The target is a bacterial response regulator transcription factor: MTPIIIIEDDEKIRNYLGALLAGSGEFNLNASFVNAEEAMEFFQCGLGDPVEIVLTDLQLPGMAGSEFISWLKPQRPDIQIMVLSAYDDADHVFKALQAGATGYVLKNTPSTKLVESIIDLRKGGSPMSSQIARKVVMAFQQQVPYVDAKESLSDRENEVLLWLSKGFSYQEIADKLFISIDTVRTHIRNTYEKLHVRNKKEALRKTGYR

The starting design is a minibinder of 67 residues: MPELLVVSIEEYDKMDPASQLSFLIRDLIEAFRMYRRNRRNRRRSRELRRMIRALIRMIRRVLRRMQ

This is the structural model for those sequences.
């Protein structure tokens, strides 16, 4: 069973989450804390070594949850951190993700959806509602200024390379983008010309796709 | 290099839209972290901005299917 800790100052919510995790048969609640400082001590003394998942509120007495995440994630990049929050605005969500959170769900999430989200987090996903996801993509887009197009790949060329890096064949890319395989080949040729490379291996290495 | 999601094509295509969204969001978060670490490298920064925009387009397509 997957080891989890909870950081939540509200006793009713802490007890509810504990019961929900126990009832799932998927997770083992190793500890729960009312504040981030106690959780930090737990990790500093080595008791947190087996922990794989942290569920934390952002609004905690004392140290803010985002500060705790920023402290934990660099030393334990293996831990998946999900925020449980009363707030759904883009600023809170974006700040939590920048601190190192890997998922963001609301405290009013139905119990079955909450368990599904924790399972998704364990599998390496970043669970959030479609409503929150829309706010997240707007926030990320605003943080990324446009590039000089002279030496950069087009958006479609990058999309084709991204699918190639995930193992899609030319035909699969063509099907997914609703274009002909010849059009995919043209995009790839143009990409290789722009990058001054001769093959996929070189293109992926030069762009940092894998 | 940041770890991007390594999910087989067959596995990804079998996912419901909510699961697809979750993994695309993970990729977006990782790509953005790479972007911040590489701001001084003009070529790498530019490539990462392009990747981020591609991920956003993919996420928006999934979100439309979820309506």
């Amino acid at each position: 069973m997957t080891p989890i800790i909870i950081i939540e100052d509200d006793e009713k919510i802490r007890n509810y989450l504990g019961a929900l995790l126990a009832g799932s048969g998927e997770f083992n609640l190793n500890a729960s804390f009312v504040n981030a400082e106690e959780a930090m001590e737990f990790f500093q003394c080595g008791l947190g070594d087996p922990v794989e998942i942290v569920l934390t509120d952002l609004q905690l007495p004392g140290m803010a949850g985002s500060e705790f995440i920023s402290w934990l994630k660099p030393q334990r990049p293996d831990i998946q951190i999900m925020v449980l929050s009363a707030y759904d605005d883009a600023d809170h969500v974006f700040k939590a993700l920048q601190a190192g959170a890997t998922g963001y769900v609301l405290k009013n999430t139905p119990s079955t959806k909450l368990v599904e989200s924790i399972i998704d987090l364990r599998k390496g996903g970043s669970p959030m509602s479609s409503q929150i996801a829309r706010k997240v993509v707007m926030a990320f887009q605003q943080q990324v200024p446009y590039v000089d197009a002279k030496e950069s790949l087009s958006d479609r060329e990058n999309e084709v390379l991204l699918w190639l890096s995930k193992g899609f064949s030319y035909q699969e890319i063509a099907d997914k983008l609703f274009i002909s395989i010849d059009t995919v080949r043209t995009h790839i040729r143009n990409t290789y010309e722009k990058l001054h490379v001769r093959n996929k291996k070189e293109a992926l290495r030069k762009t940092g796709y894998r | 290099m940041p770890e991007l999601l390594v999910v087989s094509i067959e596995e990804y295509d079998k996912m419901d839209p909510a699961s697809q969204l979750s993994f695309l969001i993970r990729d977006l978060i990782e790509a953005f972290r790479m972007y911040r670490r590489n701001r001084r490298n003009r070529r790498r920064s530019r490539e990462l901005r392009r990747m981020i925009r591609a991920l956003i387009r993919m996420i928006r397509r999934v979100l439309r299917r979820m309506q």

The binder's second and third helices lie across a largely hydrophobic target surface that includes Phe94, Leu97, Met128, Ala133, Val137, Phe140 and Val144. Target loops around Gly100 and Gly124 offer backbone hydrogen bonds at its edge, while the binder's first helix reaches toward Phe168 and Lys176. Throughout, residues numbered up to 67 are the binder's, and all higher numbers are the target's. The structures are computed, and every verdict on binding is a prediction from scoring a modelled interface, not a measurement.

## Round 1: I29L

With I29L, predicted binding is about the same, and the starting design stays. In the binder's second helix, leucine rests against the target's Leu97 and Phe140 just as isoleucine does. Nearby, Phe32 loses Phe94 and Arg33 loses its hydrogen bond to the Gly100 backbone, at no evident cost.

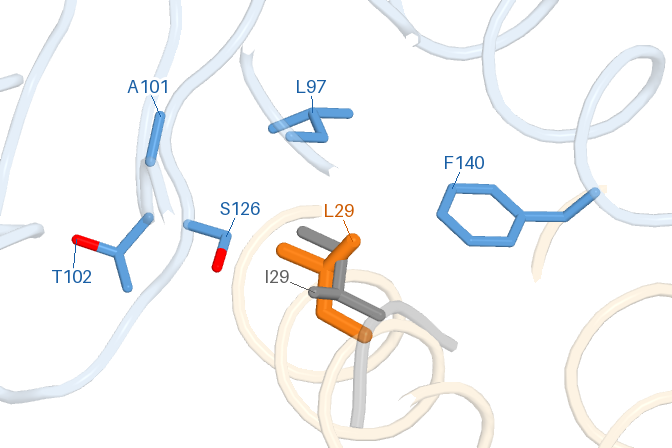
I29L near the target's Leu97 and Phe140, with the old side chain gray, the new one orange and target residues blue. Throughout, dashed lines are the polar contacts of just the one model drawn; a bond that most other predictions lack is treated as absent in the text.

## Round 2: I25L + F32Y

I25L + F32Y scores level with the start and is not kept. Leu25 retains the target's Met128 but leaves Ser126, while Tyr32 stays against Phe94 and Phe140, gives up Val144 and hydrogen-bonds to Gln143. The binder also shifts, and its first helix loses contacts with Phe168, Glu172 and Lys176. Gains and losses may simply cancel.

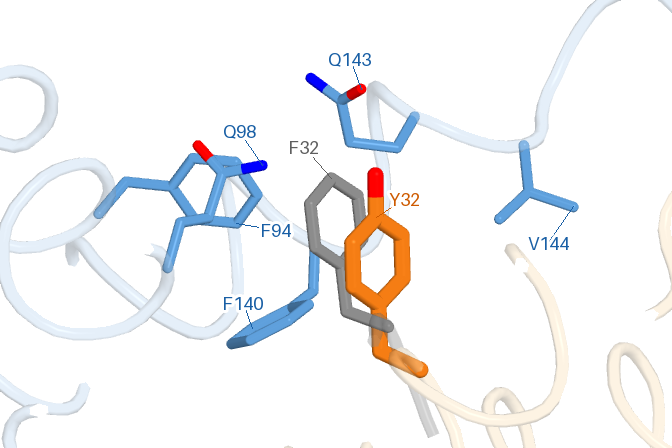
F32Y among the target's Phe94, Phe140, Gln143 and Val144.

## Round 3: L63M

L63M is predicted to bind worse and is dropped. Near the end of the binder's third helix, Leu63 nestles against the target's Ser130, Ala133 and Arg134, whereas methionine reaches only Arg134. Met66 also loses Ser130, and the salt bridge from Arg57 to Asp155 breaks. Compact, branched leucine probably fits this patch better than a flexible, unbranched chain.

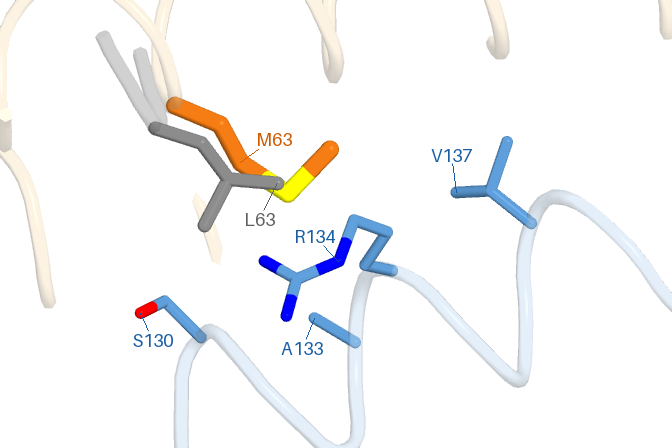
L63M beside the target's Ser130, Ala133 and Arg134.

## Round 4: A18E + I25L + F32Y + R53H

A18E + I25L + F32Y + R53H is superior by the score and becomes the best design so far. Ala18 has no stable partner, but Glu18 forms a salt bridge with the target's Lys113. In the third helix, Arg53 only grazes the target, whereas His53 lies against Gln141, Val144 and Tyr146 and hydrogen-bonds to the Val144 backbone. Leu25 again holds only Met128, and Tyr32 exchanges Gln143 for Gln98.

Since I25L + F32Y made no difference in round 2, the gain probably involves Glu18, His53 or both, though neither is tested alone.

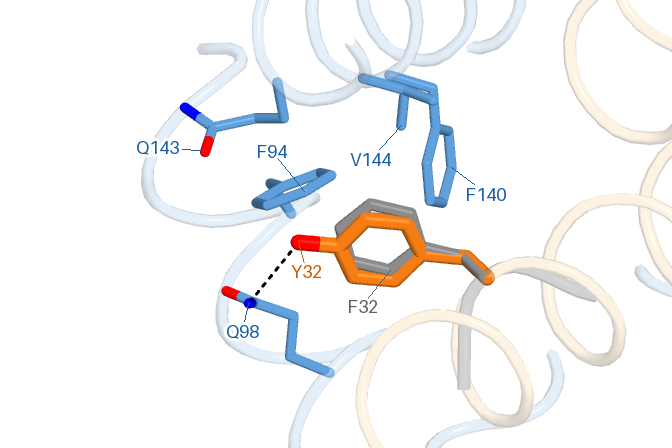
F32Y with the target's Phe94, Gln98, Phe140 and Val144.

## Round 5: R57E + Q67H

The prediction hardly moves with R57E + Q67H, so neither mutation is retained. Arg57 makes a salt bridge and a backbone hydrogen bond with the target's Asp155, and glutamate replaces these with a close approach of like charges. That looks unfavorable, so its tolerance suggests the pairing contributes little. At the binder's end, residue 67 only brushes Arg134 in either form.

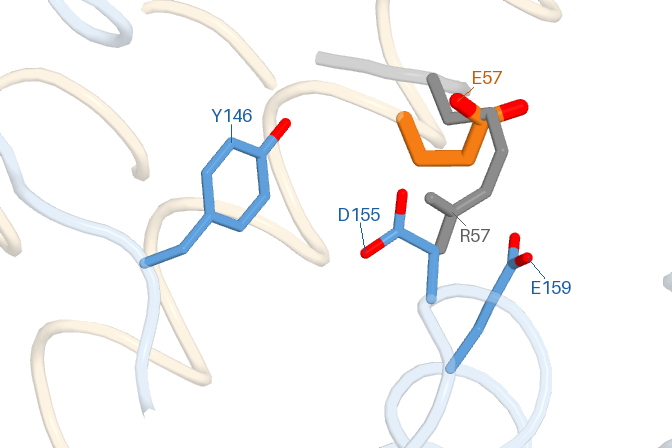
R57E near the target's Asp155 and Glu159.

## Round 6: L25Q + L28Y

L25Q + L28Y is predicted to bind far worse, and both leucines stay. These second-helix positions face the hydrophobic middle of the site. Gln25 keeps the target's Met128 and adds a hydrogen bond to the Ser126 backbone, while Tyr28 extends from Phe140 onto Val136 and Val137. Leu63 loses Ala133.

The new contacts may not repay the cost of stripping water from polar groups, or tyrosine may crowd the interface. Either mutation could be responsible.

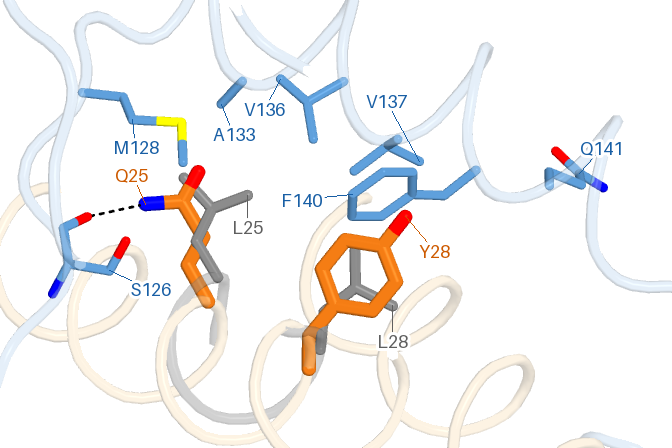
L25Q + L28Y facing the target's Ser126, Met128, Val136, Val137 and Phe140.

## Round 7: I9Y + R26T

By the score, I9Y + R26T roughly ties with the best design so far, which stands. In the first helix, Tyr9 leaves the target's Phe168 and Glu172 for Asp175 and stays near Lys176, whose salt bridge with Asp13 is lost. Arg26 only skims the target's Gly124 loop in this design, and the shorter threonine hydrogen-bonds to Gly124 and Ser126, with no net benefit from the two changes.

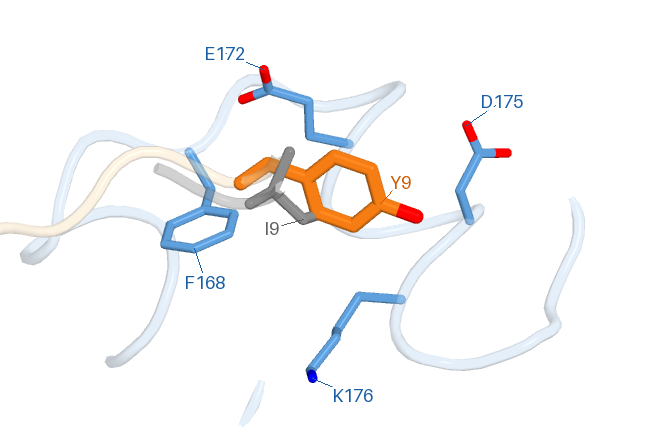
I9Y near the target's Phe168, Glu172, Asp175 and Lys176.

## Round 8: R33W

R33W is predicted to bind better and is carried forward. Arg33, in the second helix, hydrogen-bonds to the target backbone at Leu97, Gly100 and Ala101. Tryptophan keeps the bond to Leu97 and lies against Lys73, Gly100 and Thr102. Elsewhere, Leu25 gains Ala133, and Arg46 loses a salt bridge with Glu151.

This single substitution earns the credit, plausibly because the indole covers a broad surface while still donating a hydrogen bond.

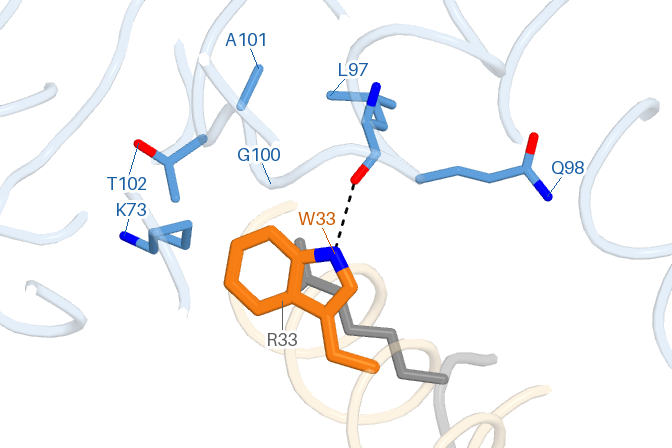
R33W beside the target's Lys73, Leu97, Gly100 and Thr102.

## Round 9: R26E + Y32F

R26E + Y32F is far inferior by the score and is discarded. With Trp33 present, Arg26 is well engaged, hydrogen-bonding to the target's Gln80 and the Gly124 backbone and lying along Thr102 and Gly125. Glutamate keeps only Gly125. Phe32 preserves the ring's packing but lacks the hydroxyl that bonds to Gln98, and Trp33 loses Lys73, Thr102 and its bond to Leu97.

Phenylalanine and tyrosine looked comparable in round 2, so the charge reversal is the likelier cause.

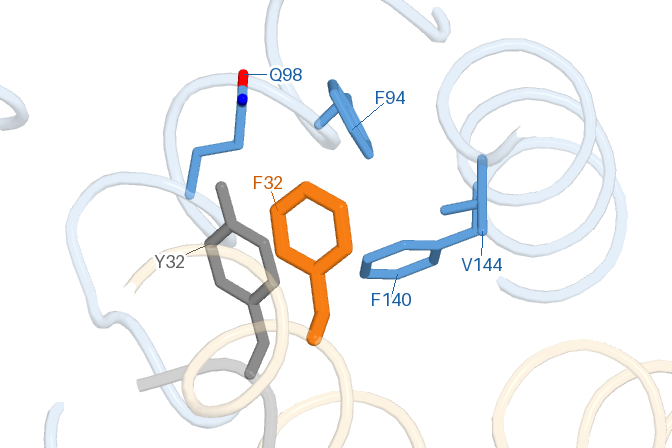
Y32F among the target's Phe94, Gln98, Phe140 and Val144.

## Round 10: Y32L + R46Y + R50V + A54I

Predicted binding worsens with Y32L + R46Y + R50V + A54I, and none is kept. Leu32 still meets the target's Phe94 and Phe140 but misses Gln98 and Val144. Along the third helix, Tyr46 trades Val147 for Lys206, Val50 adds Thr207 and Ile54 adds Tyr209. Losing the aromatic ring at 32 may outweigh these additions, although the four effects cannot be separated.

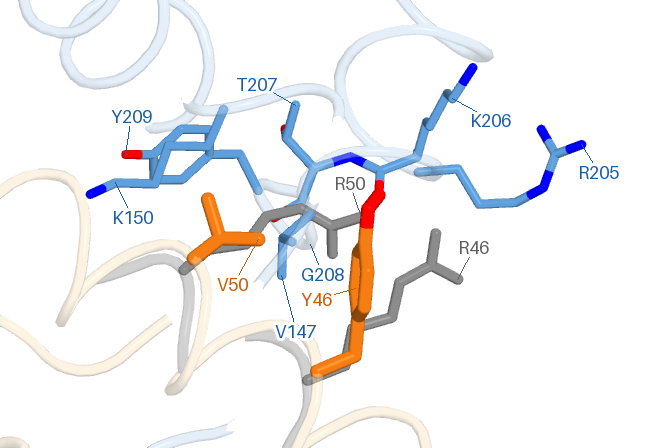
R46Y + R50V near the target's Val147, Lys206 and Thr207.

## Round 11: R26D

On its own, R26D is predicted to bind far worse, so arginine remains. Aspartate hydrogen-bonds to the target's Ser126 but abandons Gln80, Thr102, Gly124 and Gly125. As in round 9, Trp33 comes away from Lys73 and Thr102.

An acid here seems to unsettle the tryptophan as well as forfeit arginine's contacts. Neutral threonine was tolerated in round 7, before Trp33 arrived, so the case against negative charge is stronger than the case that only arginine will do.

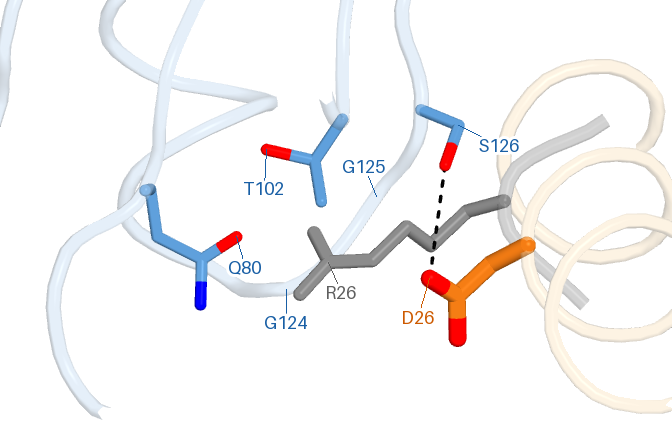
R26D beside the target's Gln80, Thr102, Gly124 and Ser126.

## Round 12: I29L

Tried in this newer background, I29L again leaves the score essentially unchanged and is not adopted. Leucine keeps the target's Leu97 and adds Thr102 and Phe140, while Tyr32 loses Phe94. Either branched hydrophobic side chain appears to serve.

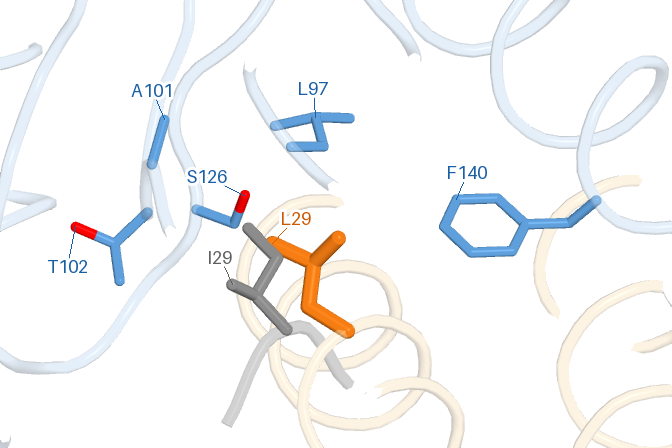
I29L with the target's Leu97, Thr102 and Phe140.

## Round 13: W33F + H53R

W33F + H53R proves inferior by the score and is set aside. Phenylalanine cannot donate tryptophan's hydrogen bond, and it touches only the target's Gln98. Arg53 keeps Tyr146 and the bond to the Val144 backbone but loses histidine's packing against Gln141 and Val144. Tyr35 also loses Val144. Both positions fit less snugly, and either could explain the decline.

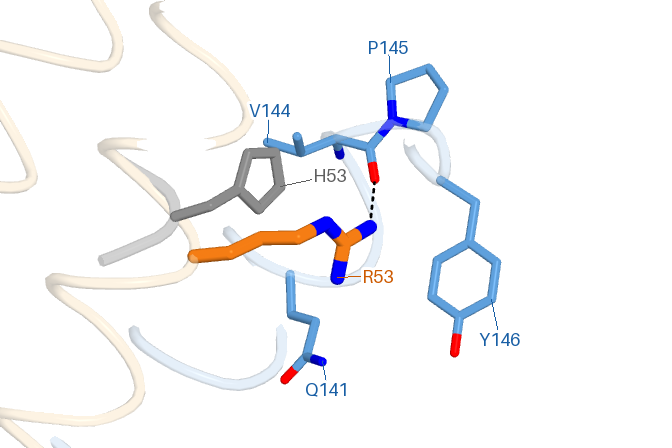
H53R beside the target's Gln141, Val144 and Tyr146.

## Round 14: V6F + L24A

V6F + L24A is predicted to bind better and becomes the best design so far. Neither position 6, in a loop, nor position 24, in the second helix, makes lasting contact with the target before or after. The binder shifts, ending a close approach between its Arg61 and the target's Arg156, but also losing Arg26's bond to Gly124 and Ala54's contact with Asn158. The contacts do not clearly explain the gain, which may be indirect.

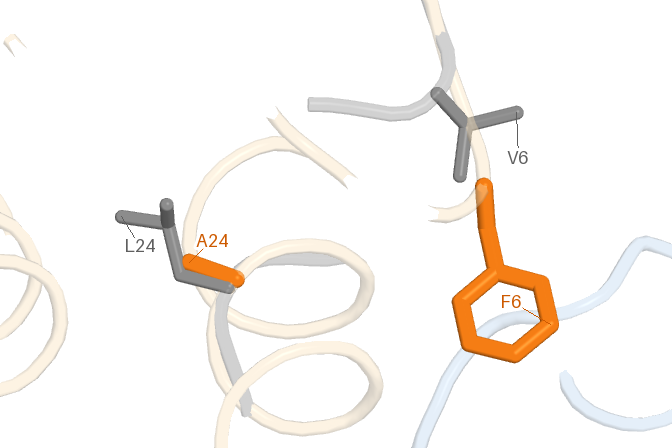
V6F + L24A, with no target residue near enough to be drawn.

## Round 15: W33R + R36M + H53R + I56L

W33R + R36M + H53R + I56L is predicted to bind worse and is not kept. Arg33 bonds to the target's Gln98 backbone and stays on Gly100 but gives up Lys73, Leu97 and Thr102. Arg53 adds a bond to the Gln141 backbone yet again loses histidine's packing. Met36 drops a glancing contact with Gln98, and Leu56 keeps isoleucine's partners. Given rounds 8 and 13, the reversions at 33 and 53 are the likeliest causes.

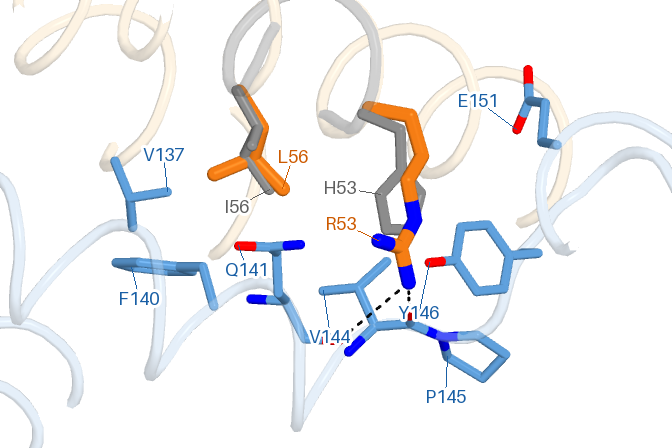
H53R + I56L near the target's Val137, Phe140, Gln141, Val144 and Tyr146.

## The final design

The best design overall comes from round 14 and carries V6F + A18E + L24A + I25L + F32Y + R33W + R53H. It is predicted to bind far better than the start, with a confidently modelled interface.

Its sequence is: MPELLFVSIEEYDKMDPESQLSFALRDLIEAYWMYRRNRRNRRRSRELRRMIHALIRMIRRVLRRMQ

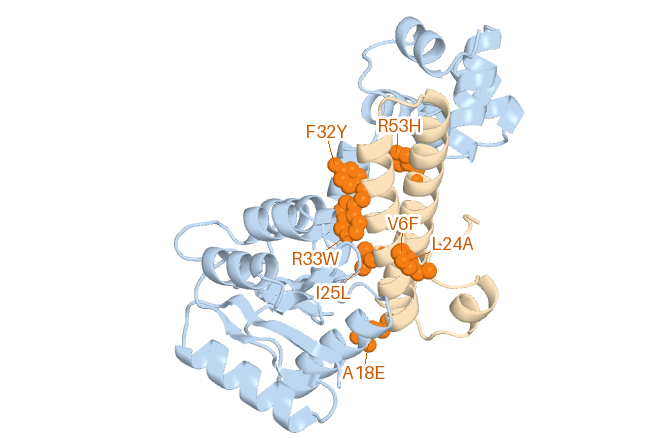
The final complex, with the target pale blue, the binder pale orange and side chains that differ from the start as orange spheres.

## What this target wants

The predictions favor an interface carried by the binder's second and third helices, with an aliphatic center. Leu25, Leu28 and isoleucine or leucine at 29 cover the target's Met128, Phe140 and Leu97. Ile56 and Ile59 meet Val137, and Leu63 fits against Ser130, Ala133 and Arg134.

Around that center, they favor rings that can also hydrogen-bond. The clearest case is Trp33 at the target's Gly100 loop, with less direct support for His53 at Val144. Position 32 appears to want an aromatic ring, with no clear need for the hydroxyl. At the rim, the favored design pairs Arg26 with the target's Gln80 and Glu18 with Lys113.

The predictions argue most strongly against an acid at binder position 26 and against putting glutamine at 25 together with tyrosine at 28. They also disfavor methionine at 63 and the replacements tried for Trp33. Extra contacts alone do not ensure better predicted binding, while positions off the interface, such as 6 and 24, can still matter.